A proline gives this binding site its character: it lies in a target helix, just before that helix gives way to a loop, with greasy leucines around it and charged residues not far off. The target is UPF0122 protein HMPREF1092_00999 from Clostridium, and the sequence shown may be only one domain of it. The binder is a 70-residue miniprotein.

Target sequence: MEDRVEVSLLMDCYSPLLTEKQRNIMEMYYNEDLSLAEIAEINKTSRQAIHDVIKRCSKQLLAYENKLNLLQKSLNREEKIISILDDLKKKYSINTEEYDMLKEELEDL

Starting binder sequence: SRHRRRKYTKSDIEAMKRFFLENYGEFFEYAYEYYKTGDEAIKEYARSMLEDEEEFENLMSFFEFLMRLL

The proline is the target's Pro16. In the starting model, the binder's Tyr8, Phe62 and Phe65 all pack against it. Elsewhere, the binder's Phe19 lies on the target's Lys67 and Leu68, its Glu54 pairs with Arg56, and its Arg5 pairs with Asp12.

Everything here, structures and binding effects alike, is computed, not measured. Each variant is compared with the parent sequence, the best design so far, and replaces it only if it is superior by the score.

## N58H and F65M

What happens when two helix 4 residues change together, with Asn58 becoming histidine and Phe65 becoming methionine? The variant is inferior by the score, so the parent sequence stays. In the parent, Asn58 hydrogen-bonds to the target's Gln60 and Phe65 packs on Pro16. The model cannot place the variant with confidence, so its new contacts can't be read. Losing a small amide that matches Gln60's own may contribute, but the pair doesn't separate the two edits.

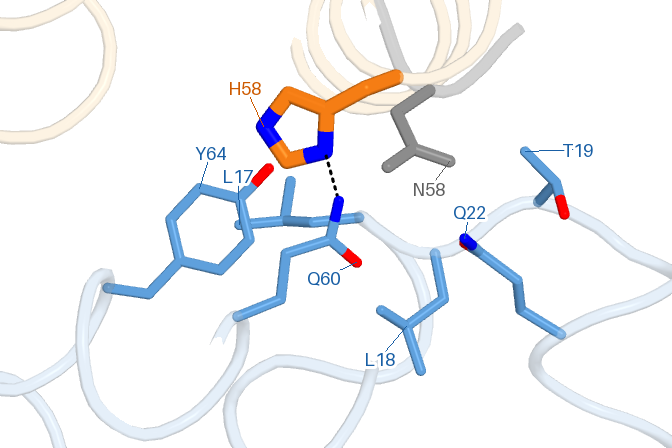
N58H, with the old side chain in gray, the new one in orange and target residues Leu17, Leu18, Thr19, Gln22, Gln60 and Tyr64 in blue. These views use one predicted model apiece and draw its polar contacts as dashes; only those that persist from model to model count as bonds in the text.

## R4E and D12T

Can the binder trade a positive charge for a negative one at position 4, in the loop, and a negative charge for a neutral threonine at position 12, in helix 1? By the score the variant is level with the parent sequence, which is kept. Arg4 only grazes the target's Glu104 and Glu107, and Glu4 makes no lasting contact. Thr12 still packs on Leu70, as Asp12 does, although Tyr8 loses its hydrogen bond to the backbone of the target's Asp12. Perhaps little changes because the packing on Leu70 survives.

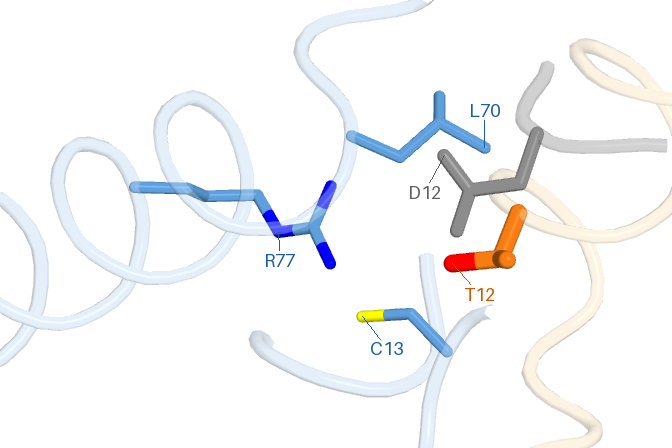
D12T, with target residues Cys13, Leu70 and Arg77.

## F19L and E54N

Does the interface accept a smaller greasy residue at position 19 in helix 1, together with an uncharged asparagine at position 54 in helix 4? This variant is inferior by the score and isn't carried forward. Phe19 had covered the target's Lys67 and Leu68, while Glu54 had held Arg56 through a salt bridge and Gln22 through a hydrogen bond. Asn54 has no charge to offer Arg56, a plausible cost, but the predicted pose is too uncertain to show which edit matters.

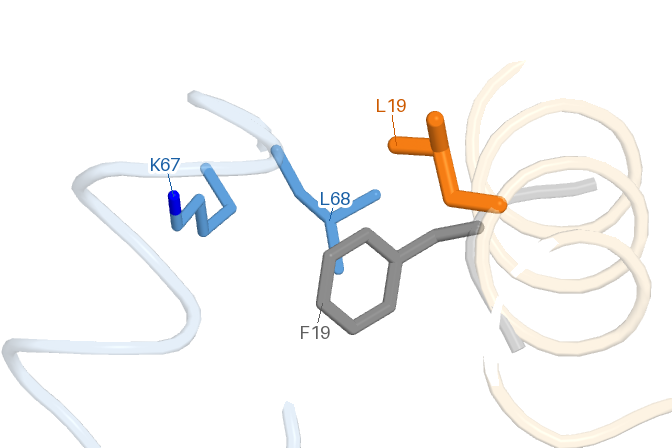
F19L laid onto the earlier design's pose, with target residues Lys67 and Leu68.

## R6V and F19P

What if Arg6 in the loop becomes valine while Phe19 in helix 1 becomes proline? The score puts the variant below the parent sequence, which remains in place. Arg6 had hydrogen-bonded to the target's Ser74 and to the backbone of Glu107, despite lying near the like-charged Arg77. Phe19 had packed on Lys67 and Leu68. No trustworthy pose replaces these contacts. Proline tends to disrupt a helix, so it is a likely suspect, though not an isolated one.

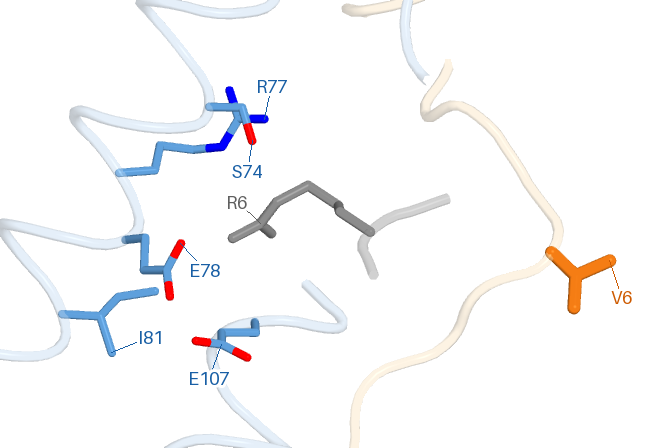
R6V laid onto the earlier design's pose, with target residues Ser74, Arg77, Glu78, Ile81 and Glu107.

## R5N and E54Q

Can two charged residues, Arg5 in the loop and Glu54 in helix 4, both become neutral amides? By the score, the answer is a tie, and the parent sequence stays. Asn5 loses the salt bridge to the target's Asp12 and finds no steady partner. Gln54 loses the one to Arg56 and only brushes Thr19 and Gln22. The contacts don't explain why so much loss costs so little; one possibility is that these exposed charge pairs add little to predicted binding.

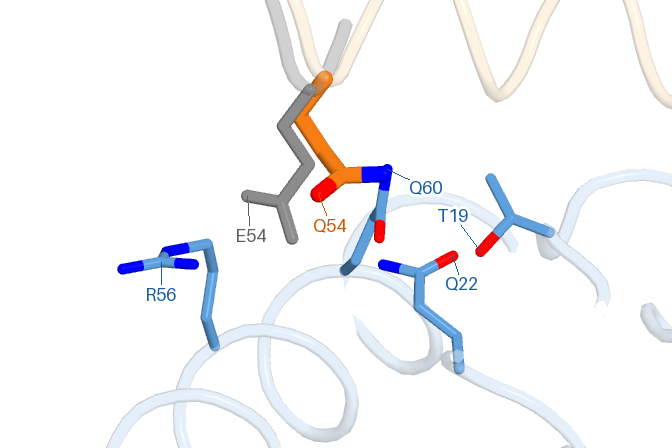
E54Q, with target residues Thr19, Gln22, Arg56 and Gln60.

## E54S and F65W

What if Glu54 shrinks to serine while Phe65, also in helix 4, grows into tryptophan? The result is inferior by the score, and neither edit is kept. The parent's Glu54 reaches the target's Gln22 and Arg56, and its Phe65 rests on Pro16. The variant has no reliable modelled pose. Serine is too short and neutral to replace glutamate's charge, and tryptophan may be too bulky beside Pro16, but the data can't apportion the loss.

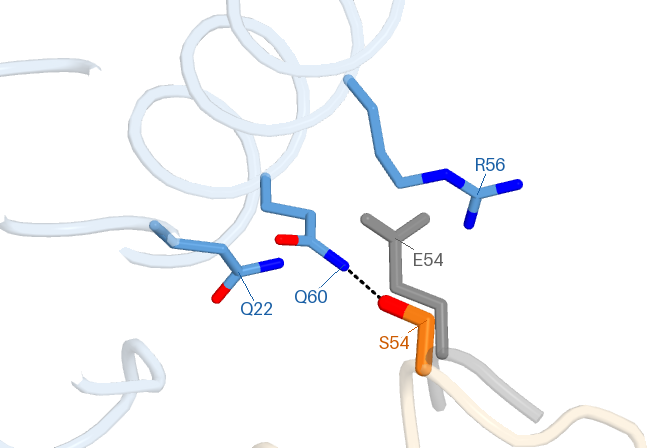
E54S, with target residues Gln22, Arg56 and Gln60.

## N58D

Does position 58 in helix 4 tolerate aspartate, nearly the same size as asparagine but negatively charged? This single edit is inferior by the score, so Asn58 remains. The parent's hydrogen bond to the target's Gln60 is no longer confidently placed, nor is the rest of the interface. Here the loss belongs to one edit, and it suggests that a neutral amide suits Gln60 better than a charge does.

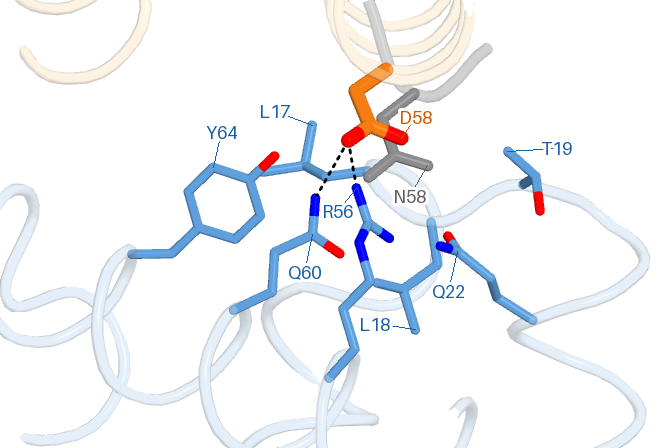
N58D, with target residues Leu17, Leu18, Thr19, Gln22, Arg56, Gln60 and Tyr64.

## E54R

How much does it matter if Glu54 has its charge reversed to arginine? By the score, hardly at all: the variant matches the parent sequence, which is retained. Arg54 now sits near the target's Arg56, an unfavorable pairing of like charges. Yet the predicted pose shifts, and the binder's Asp12 gains a salt bridge to Lys73, Ser11 a hydrogen bond to the same lysine, and Tyr8 packing on Leu70. Tyr8 and Phe62 lose contacts with Pro16. The new contacts may offset the repulsion.

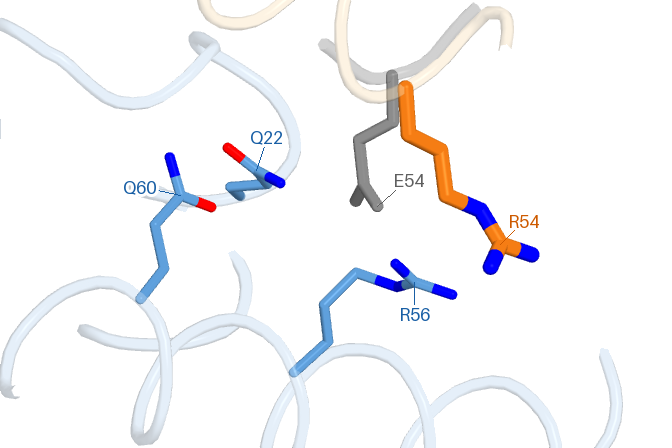
E54R, with target residues Gln22, Arg56 and Gln60.

## G25P

Can a residue that never touches the target matter? Gly25, in helix 2, becomes proline. The variant is far superior by the score and becomes the new parent sequence. Neither side chain has a steady target contact, but the pose shifts: Asp12 gains a salt bridge to the target's Lys73, Met16 packs on Leu68, and Phe62 packs on Tyr64. In exchange, Tyr8 and Phe62 give up contacts with Pro16. Proline is more rigid than glycine, so a steadier binder fold is a reasonable guess, though the contacts can't prove it.

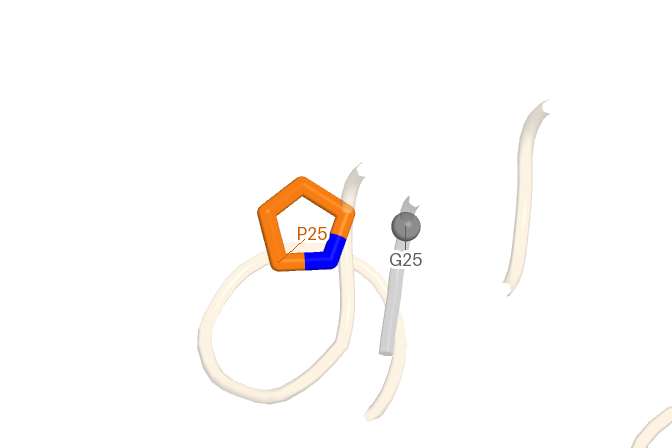
G25P, with no target residue close enough to be drawn.

## R4Y and A15G

Would an aromatic residue at position 4 in the loop find something to hold, while Ala15 in helix 1 shrinks to glycine? The pair makes no real difference by the score, and the parent sequence carries on. Arg4 had only brushed the target's Asp108, and Tyr4 finds no steady contact. Gly15 grazes Leu68 just as Ala15 did. With so little contact at either position, a flat result is unsurprising.

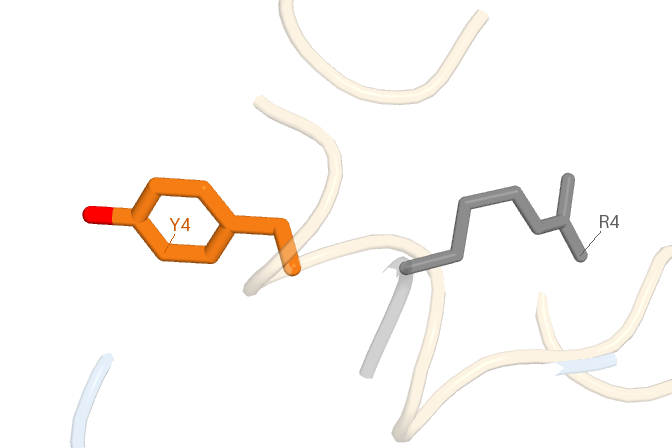
R4Y, with the old binder laid onto the new pose and no target residue close enough to be drawn.

## S11M

Is a long, greasy methionine better than serine at position 11, in helix 1? It is inferior by the score, so Ser11 stays. Ser11 lightly touches the target's Lys73; Met11 holds nothing steadily. The pose moves, costing Asp12 its salt bridge to Lys73, while Tyr8 and Met16 gain packing on Pro16. A greasy side chain offers a charged lysine no polar partner, which may be part of the problem.

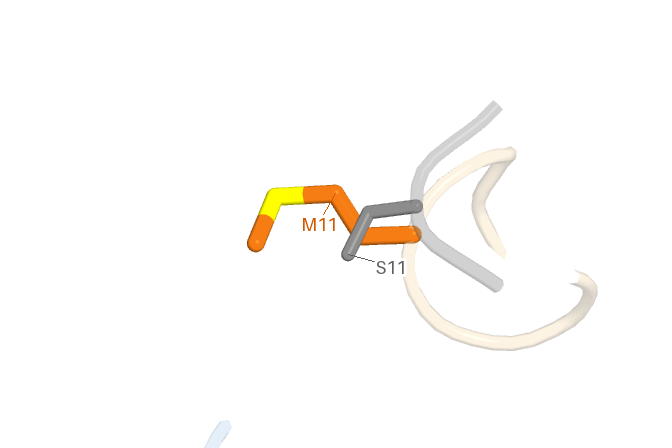
S11M, with the old binder laid onto the new pose and no target residue close enough to be drawn.

## F19L and F65L

What if two phenylalanines, Phe19 in helix 1 and Phe65 in helix 4, both become leucine? The variant is superior by the score, and both edits join the parent sequence. Leu19 keeps the packing on the target's Lys67 and Leu68. Leu65 keeps Pro16 but gives up Leu17, which the binder's Ser61 now covers. Leucine seems greasy enough for both spots without the larger ring, though the credit belongs to the pair.

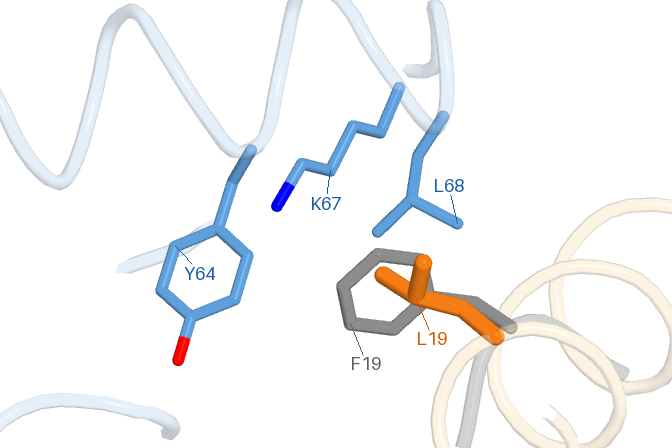
F19L, with target residues Tyr64, Lys67 and Leu68.

## R5Q and F62T

Can Arg5 in the loop become neutral glutamine while Phe62 in helix 4 becomes the small, polar threonine? The score drops heavily, leaving the variant far inferior to the parent sequence, which stands. Arg5 now sits near the like-charged Arg77 of the target, so its removal alone needn't hurt. Phe62, however, packs on Leu17 and Tyr64, and threonine offers much less greasy surface. That makes it the likelier culprit, but the pose is unreliable and the edits are not separated.

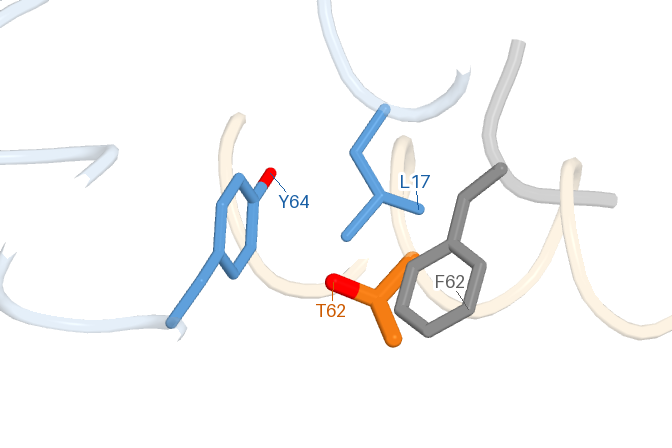
F62T, with target residues Leu17 and Tyr64.

## F62L

Would leucine, still greasy but without the ring, serve at position 62? On its own this edit is inferior by the score, so Phe62 remains. Leu62 still packs on the target's Leu17 but swaps Tyr64 for Leu68. The pose shifts as well, and Asp12 loses its salt bridge to Lys73, Met16 its packing on Leu70, and Glu54 its hydrogen bond to Gln22. An aromatic ring probably suits Tyr64 better.

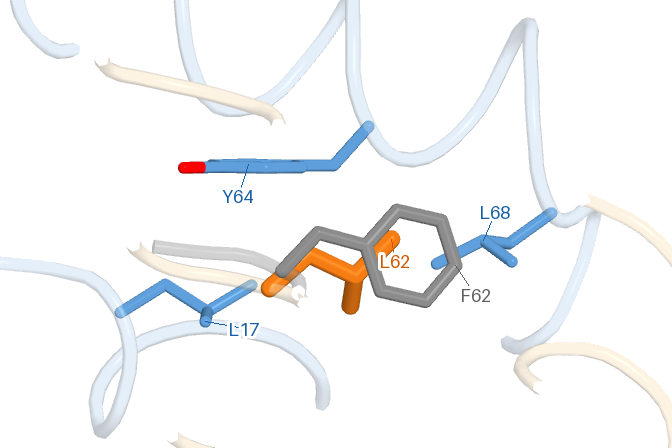
F62L, with the old binder laid onto the new pose and target residues Leu17, Tyr64 and Leu68.

## R5W and L19A

What does a large aromatic residue do at position 5 in the loop when Leu19 in helix 1 is cut back to alanine? The variant is far inferior by the score and is not adopted. Arg5 lies near the target's Arg77, while Leu19 covers Lys67 and Leu68. Alanine is too small to cover as much, which may explain some of the fall, but tryptophan arrives at the same time and the pose can't be trusted.

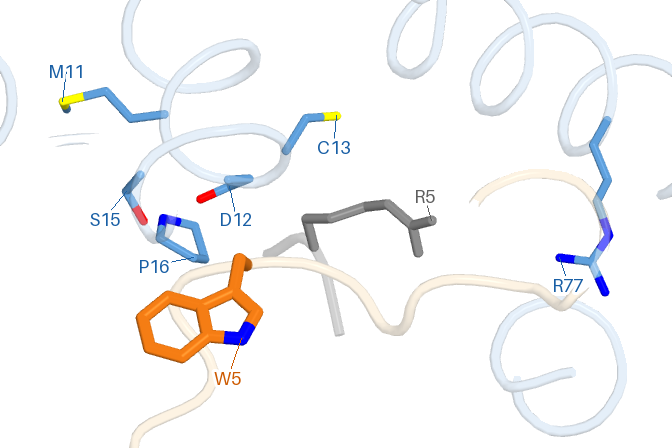
R5W, with target residues Met11, Asp12, Cys13, Ser15, Pro16 and Arg77.

## R6F and S61N

Can Arg6 in the loop become phenylalanine while Ser61 in helix 4 becomes asparagine? The variant is superior by the score and becomes the parent sequence. Arg6 has no steady contact in this parent, whereas Phe6 packs on the target's Asp12, Cys13, Leu70 and Ser74. Asn61 keeps what Ser61 had: packing on Leu17 and a hydrogen bond to the backbone of Leu18. Nearby, Lys7 gains Asp108 and Glu57 gains Thr19, while Phe62 loses Tyr64. The greasy surface of Phe6 plausibly helps, but the edits came together.

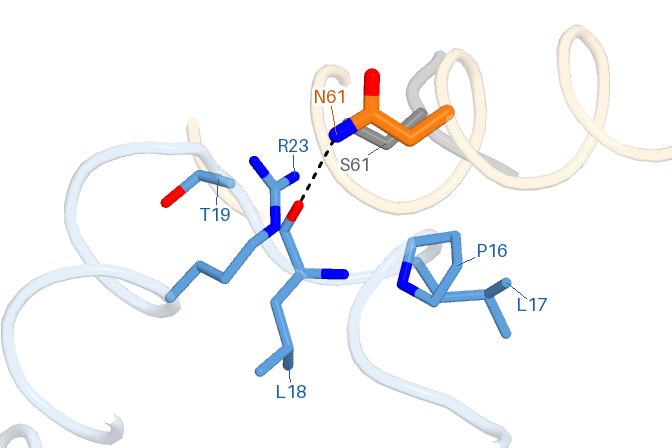
S61N, with target residues Pro16, Leu17, Leu18, Thr19 and Arg23.

## F6L and L65V

Can both greasy contacts be trimmed, with Phe6 becoming leucine and Leu65 becoming valine? This variant is inferior by the score, and the parent sequence holds. Leu6 keeps only Asp12 of Phe6's four partners. Val65 packs on the target's Leu17 instead of Pro16. Phe62 regains Tyr64, but Lys7 loses Asp108. Less greasy surface at position 6 is a fair explanation, with valine's share unknown.

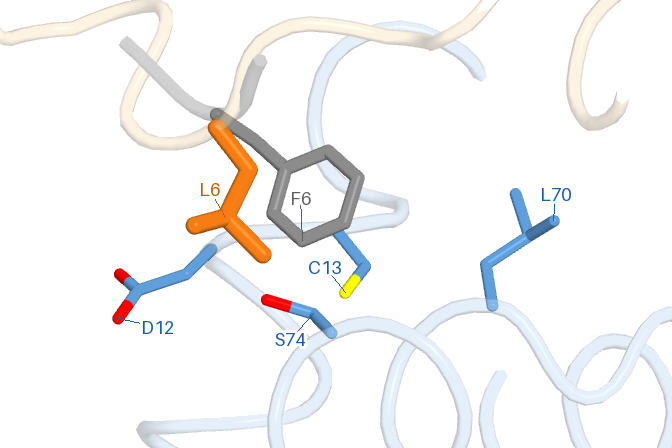
F6L, with target residues Asp12, Cys13, Leu70 and Ser74.

The best design overall is therefore the one carrying G25P, F19L, F65L, R6F and S61N. It is far superior to the starting design by the score, and its interface is modelled with confidence.

Final binder sequence: SRHRRFKYTKSDIEAMKRLFLENYPEFFEYAYEYYKTGDEAIKEYARSMLEDEEEFENLMNFFELLMRLL

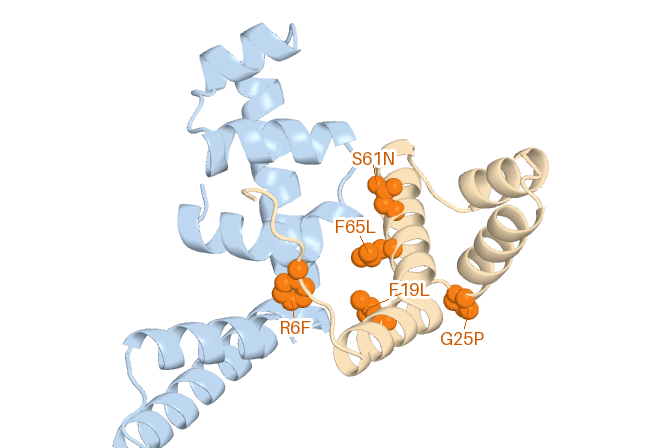
The whole final complex, with the target in pale blue, the binder in pale orange and the side chains that differ from the start as orange spheres.

## What this target wants from a binder

The predictions favor a greasy core framed by a few polar contacts. Phe62 is the clearest case: it covers the target's Leu17, and leucine alone in its place is inferior. Leucine works at 19, over Lys67 and Leu68, and at 65, against Pro16. Alanine or proline at 19, and methionine, tryptophan or valine at 65, appear only in losing pairs, so the case against each is suggestive. Phenylalanine at 6 reaches Asp12, Cys13, Leu70 and Ser74, and looks better than arginine, valine or leucine, again only from paired edits.

Around that core, polarity matters. Asn58 is best left alone: in the final model it bonds to Gln22, Gln60 and the backbone of Leu17, and aspartate alone is inferior. Ser11 suits Lys73 better than methionine does. Asp12 pairs with the same lysine, though threonine there cost nothing in the starting design. Glu54 pairs with Arg56, yet glutamine or arginine also breaks even, so that salt bridge looks useful rather than essential. Position 4 seems free to vary.

The largest gain from a single edit, proline at 25, comes from a residue that doesn't touch the target. The predictions favor attending to the binder's own backbone as well as its contacts, and avoiding edits that strip greasy surface from position 62 or put a charge at 58.